# Designing a minibinder against an HD domain-containing protein

The target is an HD domain-containing protein from metagenomes.

Target sequence: MTEFDDNWITTHTGKKFHYLDPQPDEIDIVDIAHHLSYLCRFTGAVSGFYSVADHSIRVAELLPPELRLAGLLHDAAEAYINDLSRPVKYTHKLQETEARIGAVIAKKFGVDFSDPRIKEADNILIATEARDLMPNMDGWAELPTPLPTKITPSPPFRIVKAAFLYRFRSYSNG

Starting binder sequence: SPYGNLSPEDEKIVEKLLKDLKEELGEEAREHPEYVEIIIRRIIRDLAPKLGIDPNSPRFRRIVKQTVKLFLEDLR

This is the structural model for those sequences.
Amino acid sequence: MTEFDDNWITTHTGKKFHYLDPQPDEIDIVDIAHHLSYLCRFTGAVSGFYSVADHSIRVAELLPPELRLAGLLHDAAEAYINDLSRPVKYTHKLQETEARIGAVIAKKFGVDFSDPRIKEADNILIATEARDLMPNMDGWAELPTPLPTKITPSPPFRIVKAAFLYRFRSYSNG
Amino acid sequence: SPYGNLSPEDEKIVEKLLKDLKEELGEEAREHPEYVEIIIRRIIRDLAPKLGIDPNSPRFRRIVKQTVKLFLEDLR
């Protein structure tokens, strides 16, 4: 008896990504940038398209130079398993799969996602994004003070993808 | 000089930025010139510490202005 043992997905560059046992050579920054630029934050509840790639760029912008690559890549596992809400991930026990993919990404690119300043920057962006793009924040846990700058819907996905890739190369060659 | 009134050090910075930005953003920016200034300013702000530039200084504003100006001229 053969299970359906195709535990892989096709990526934009044509790779087979094995999400139950990911390997570093299956990960490509072009796939990450492409996939994240297509994914809308908040499962699309925002007032206009706002990508995970654009969010990731903004998180990196808040961090000191030594953390910018980690900030840029902190949500990169979502390129392979989607931007799932926390209740969905918890209910379906996807946290382990997400963590495994994240660990392989971290190893491939030489980053560490554990610095609490990354989560702090992410929470500032969440507060700012919710203020500017969500219909309301009713019932939300406390968030830090949002940025004074207003966030508007993302630029076209190709321009965000190109900006993401440029930042990746700039932060990596540092 | 196409670099305006920049110092020689700052001309080299702008020249390197233009080369890199044209290679990485040029094709996509050609279709969406309305985003060029915002995107380039944000990129240079990120790089400012490594370049030894205070992002709140007139020097920063001059480098951004010249980089954006020359980048847009190359898109024509």

Every structure and every effect on binding described here is a computed prediction, not a measurement.

## Helix 1 and the target helix around Y166

The first mutant, L25M, scores far below the starting design, which remains the incumbent, the best design so far. In binder helix 1, L25 rests against target A162. With the longer, more flexible methionine, no reliable pose emerges, so there are no new contacts to explain the drop.

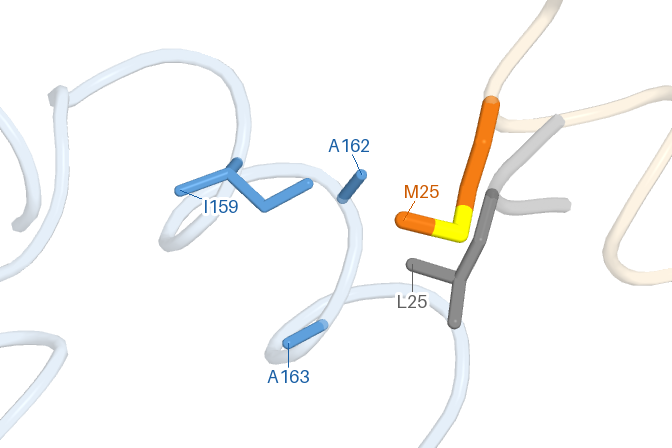
L25M laid onto the earlier pose near target I159, A162 and A163, with the old side chain gray, the new one orange and target residues blue. These views use one predicted model apiece and draw its polar contacts as dashes; the text follows the consensus of the predictions, so the two can differ.

E24I+L25M scores far above the incumbent, and both mutations are carried forward. Binder E24 lies against target Y166 and forms a salt bridge with target R169. Isoleucine gives up the bridge but touches both residues and adds target L165, while M25 reaches target A162 and A163. New salt bridges join binder E23 to target R169, and binder E27 and E31 to target R158.

Since L25M alone does badly, E24I makes the difference in this pair, probably because a nonpolar side chain suits the target's leucine and tyrosine. Whether M25 helps once I24 is present is untested.

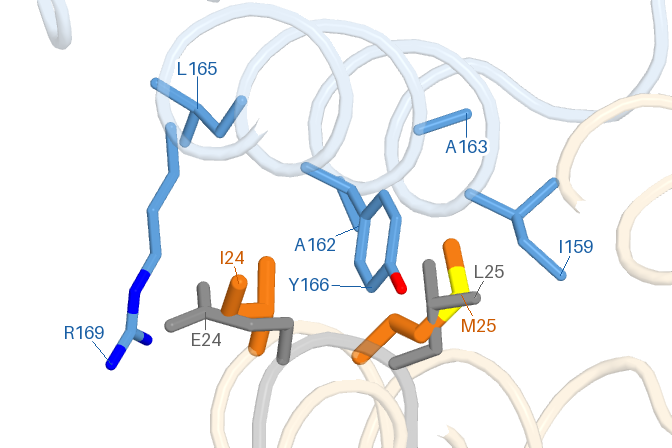
E24I+L25M with target A162, A163, L165, Y166 and R169.

## Helix 2 and the surface around target R167

D46L lands far below the incumbent. In binder helix 2, D46 forms salt bridges with target R68 and R167, a backbone hydrogen bond with R68, and a hydrogen bond to target Y171. The mutant cannot be placed on the target with confidence. Leucine has no charge or side-chain hydrogen bonds to offer, so this particular design may depend on that polar network.

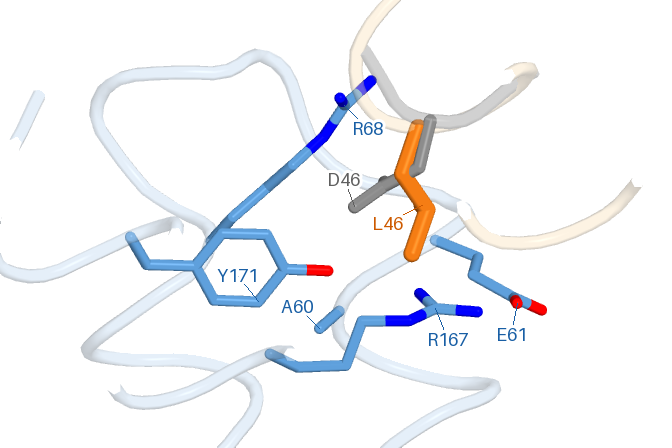
D46L laid onto the earlier pose, with target E61, R68, R167 and Y171.

With D46H, the design also scores far below the incumbent, and its pose is uncertain. Histidine can form hydrogen bonds, but it is bulkier than aspartate and lacks the negative charge that pairs with the target's arginines. Polarity alone seems insufficient here.

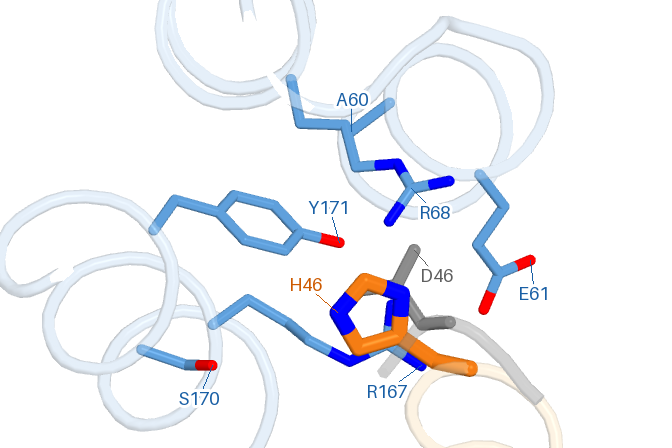
D46H with target E61, R68, R167 and Y171.

I43E scores far below the incumbent. Binder I43 sits against target Y166 and R167, and glutamate keeps these contacts while adding a salt bridge to R167. Elsewhere, binder I24 gains target A162, but binder E27 loses its bridge to target R158, and binder E28 leaves target I159 and A162. A likely reading is that stripping water from a carboxylate at this packed position costs more than the new bridge returns.

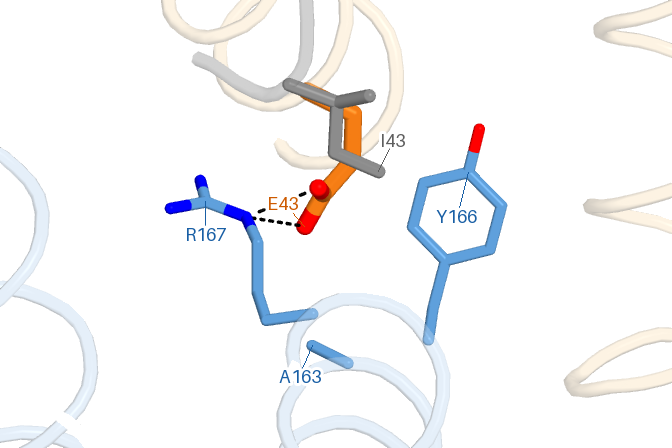
I43E with target A163, Y166 and R167.

## The face shared by helices 1 and 2

The pair I24L+R42W falls far below the incumbent. Binder I24 covers target L165, Y166 and R169, while binder R42 bridges to target D54 and E61, despite lying near the like charges of target R58 and R167. The mutant has no dependable pose. Tryptophan removes a charge and leucine changes the branching at a packed site, so either could be responsible.

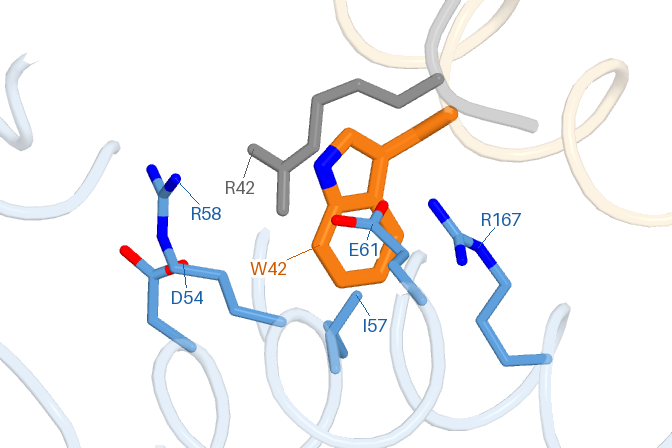
R42W laid onto the earlier pose, with target D54, R58, E61 and R167.

L21Y+A29Y+I39L scores far below the incumbent. Binder Y21 meets target Y166, as the leucine does. Around target I159, binder position 29 goes from a glancing contact to a full one, and position 39 does the reverse. Binder E27 loses its bridge to target R158, and binder E28 loses target I159 and A162. The added rings may crowd helix 1 out of its fit, though no mutation can be singled out.

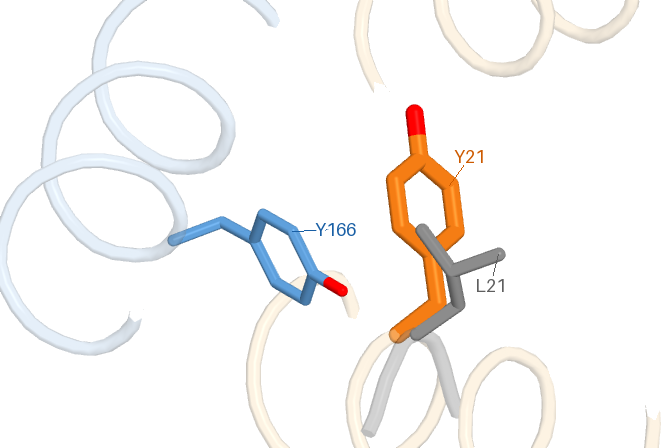
L21Y beside target Y166.

D10G+L21M+I43V scores above the incumbent and replaces it, with all three mutations retained. Binder position 10 has no lasting target contact before or after. M21 keeps the contact with target Y166, and V43 keeps those with target Y166 and R167. Binder D20 now leans on target R169, while binder M25, E27 and E28 lose target A163, R158 and I159, respectively.

These contacts do not explain the gain, and the credit belongs to the set. Both interface mutations do preserve nonpolar character and add little or no bulk.

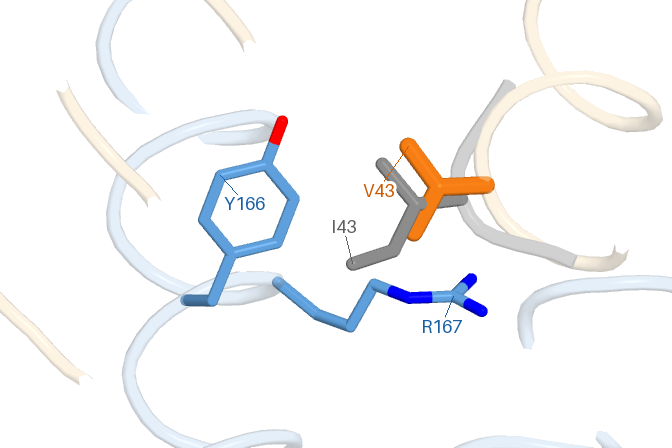
I43V with target Y166 and R167.

## Charged and aromatic positions across the interface

E23N comes in below the incumbent. On helix 1, binder E23 forms a salt bridge with target R169, whereas the shorter, neutral asparagine makes no consistent target contact. Binder E27 regains its bridge to target R158, apparently without making up the loss. The charge pair with R169 therefore seems to contribute to predicted binding.

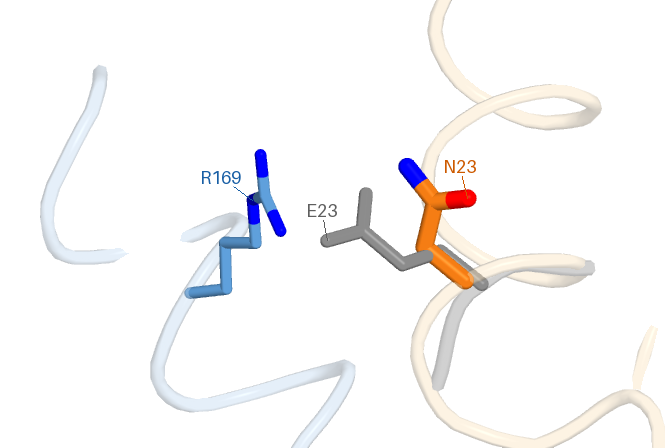
E23N beside target R169.

The triple mutant D20W+R42W+D46H scores far below the incumbent. Each replaced binder residue holds a salt bridge: D20 with target R169, R42 with target E61, and D46 with target R167. With rings at these positions, the prediction settles on no trustworthy pose. Lost charge pairing and added bulk are both plausible causes.

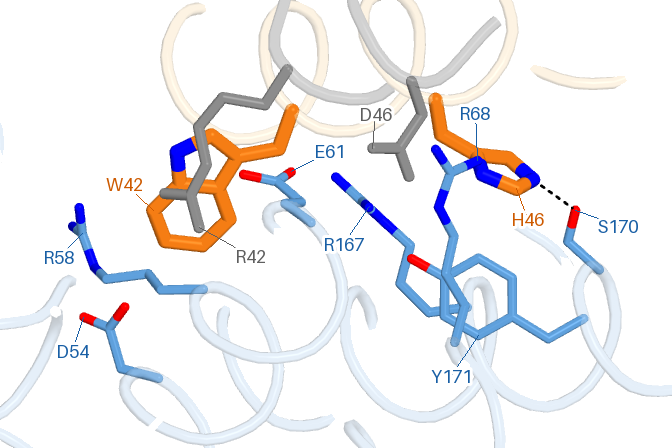
R42W+D46H with target R58, E61, R68, R167 and Y171.

I24L+Y35W+R42G ends up far below the incumbent. It alters the binder's contact with target L165, Y166 and R169 at position 24, enlarges the ring lying on target P155 and P156, and removes the side chain that pairs with target E61. No convincing pose results. Glycine may also destabilize helix 2, but the separate effects cannot be resolved.

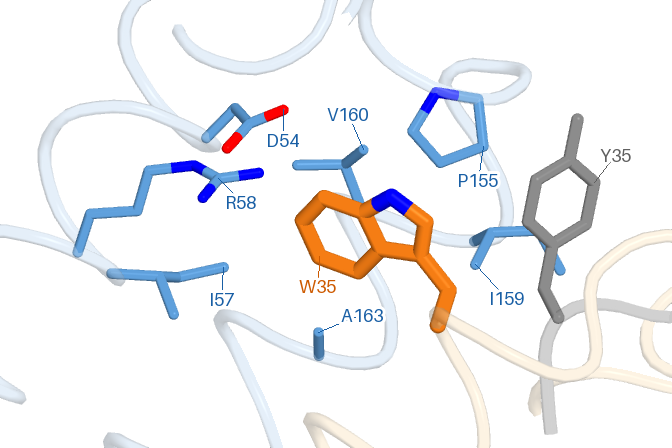
Y35W with target R58, P155, I159 and V160.

## Around target Y166 and the proline loop

L17M scores above the incumbent and is carried forward. In binder helix 1, leucine and methionine alike only graze target Y166. The differences appear elsewhere, as binder M25, E28 and I39 all gain contact with target I159. The flexible methionine may let the helices settle more snugly, which would make the benefit indirect.

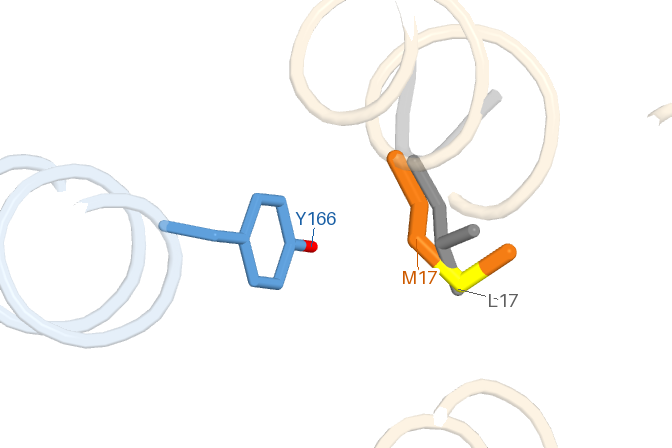
L17M beside target Y166.

Y35N drops the design far below the incumbent. In binder helix 2, Y35 lies on P155 and P156 in a target loop, and with asparagine the binder's placement becomes uncertain. Aromatic rings stack well on prolines, and a small amide probably cannot replace that surface. The earlier mutant containing Y35W keeps a ring, but its other mutations obscure whether a larger one fits.

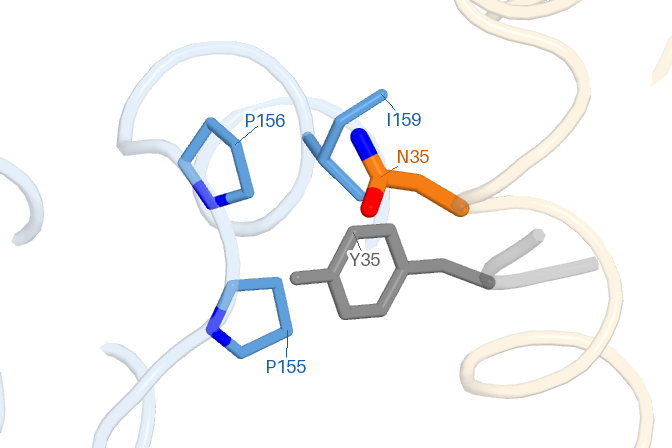
Y35N with target P155, P156 and I159.

G4N+D20Q scores below the incumbent. Position 4, in a binder loop, has no stable target contact in either form. Binder D20 touches target Y166 and bridges to target R169, while Q20 keeps only Y166. Binder M25 and I39 also lose target I159, although binder D46 gains a bridge to target R68. As with E23N, losing an acid beside R169 is a plausible cause, but G4N cannot be excluded.

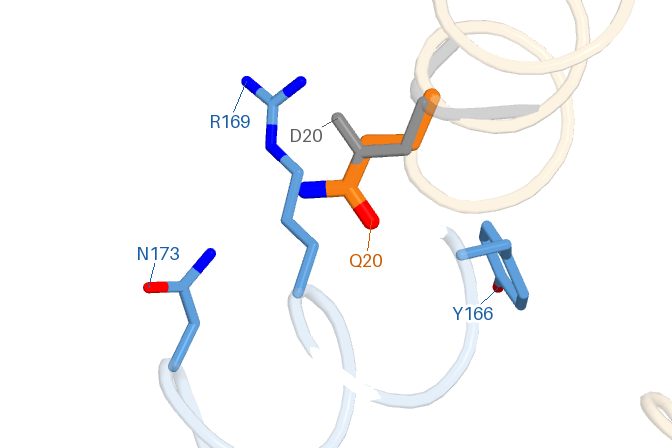
D20Q with target Y166, R169 and N173.

## Helix 2 and the binder's outer surface

M21L+R42E+K50Y scores far below the incumbent. Binder position 21 still meets target Y166, and position 50 loses its faint contact with target G174. Binder E42 lacks the arginine's bridge to target E61 and only brushes target A163 and R167.

The whole pose shifts: binder M17, I24 and Y35 gain target Y166, A162 and R158, respectively, while binder M25 loses target I159 and binder E28 loses target R158. Repulsion between binder E42 and target E61 could drive the move, though R42E is not tested alone.

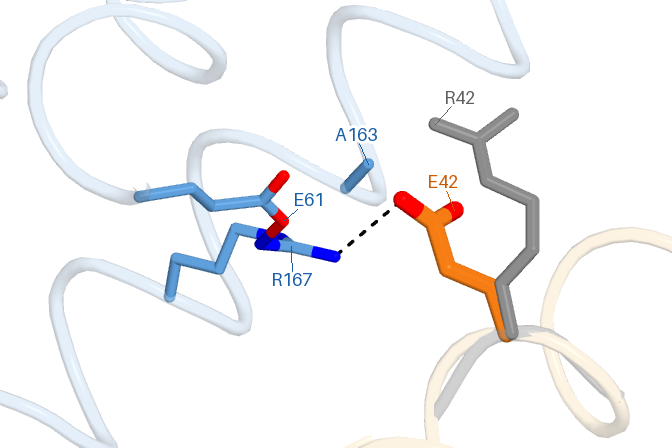
R42E with target E61, A163 and R167, the old binder laid onto the new pose.

R30K scores about level with the incumbent and is not adopted. Neither side chain at this binder helix 1 position holds a target contact, and the positive charge is conserved.

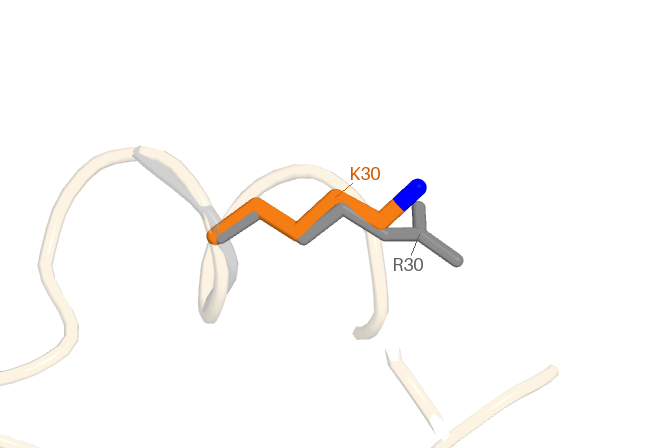
R30K, with no target residue close enough to draw.

K19E leaves the score essentially unchanged, so the incumbent stays. This helix 1 position does not engage the target with either charge, which probably explains why the binder tolerates the reversal.

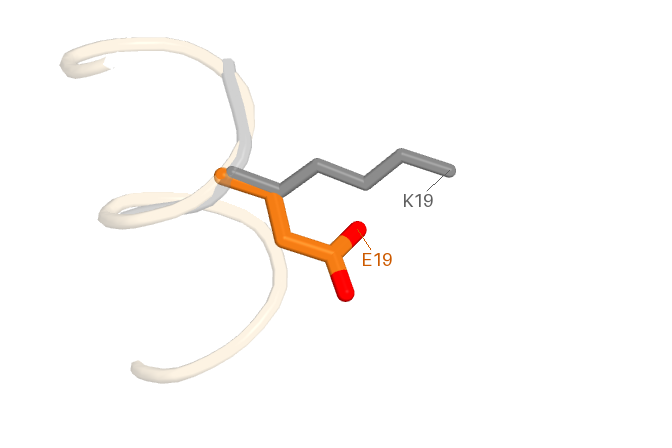
K19E, with no target residue near enough to show.

D46L+D74M roughly ties with the incumbent and is not kept. Position 74, in binder helix 3, has no regular target contact before or after. Binder L46 gives up the aspartate's bridge to target R167 and its hydrogen bonds, and rests against target E61, R68 and Y171.

Packing may compensate for the polar network here, although D46L alone does very badly in an earlier incumbent. Either D74M or the mutations adopted in between could account for the difference. A mutation's effect depends on the sequence around it.

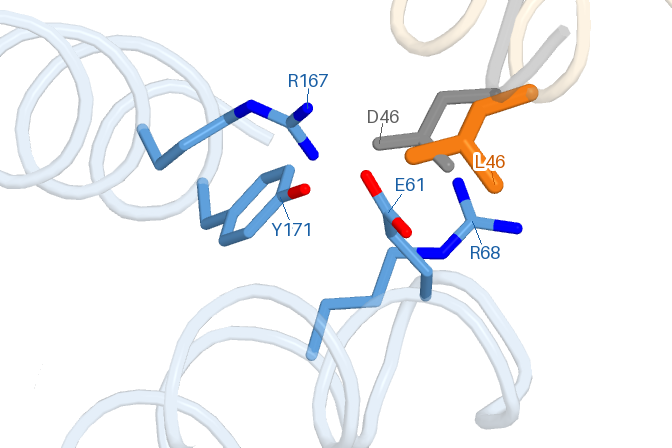
D46L with target E61, R68, R167 and Y171.

## The interface as a whole

The best design overall carries D10G+L17M+L21M+E24I+L25M+I43V. It scores far above the starting design, and its interface is predicted with confidence.

Final binder sequence: SPYGNLSPEGEKIVEKMLKDMKEIMGEEAREHPEYVEIIIRRVIRDLAPKLGIDPNSPRFRRIVKQTVKLFLEDLR

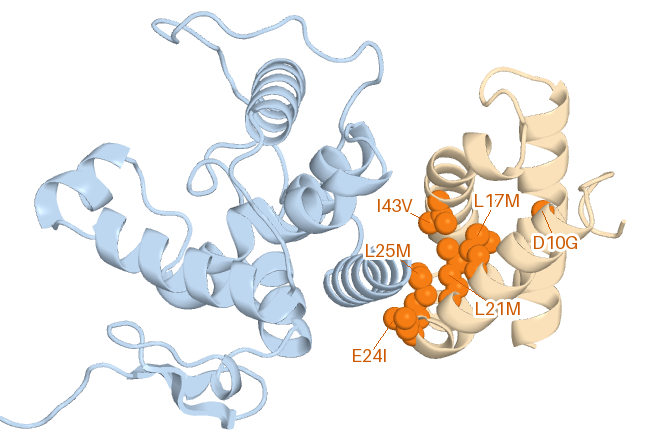
The final complex, with the target pale blue, the binder pale orange and side chains that differ from the start as orange spheres.

The predictions favor medium-sized nonpolar side chains along the target helix from I159 to Y166. Binder M21, I24 and V43 gather around target Y166, and binder M25 and I39 cover target I159. The clearest evidence supports isoleucine at 24, alongside M25, and methionine at 17 on the fringe of this patch. Tyrosine at binder position 35 is favored against the target's prolines.

Around this core, the predictions favor complementary charges: acids at binder positions 20 and 23 for target R169, and arginine at 42 for target E61, although R42 is only ever changed alongside other residues. Binder E28 and E31 pair with target R158 but are not tested directly. Aspartate is the safer choice at binder position 46, facing target R68, R167 and Y171, with leucine tolerated in only one setting.

The predictions disfavor an acid at binder position 43, asparagine at 23 or 35, histidine at 46, and combinations that put several bulky rings into the interface. What they favor for this target is a close-fitting nonpolar core with its surrounding charge pairs intact.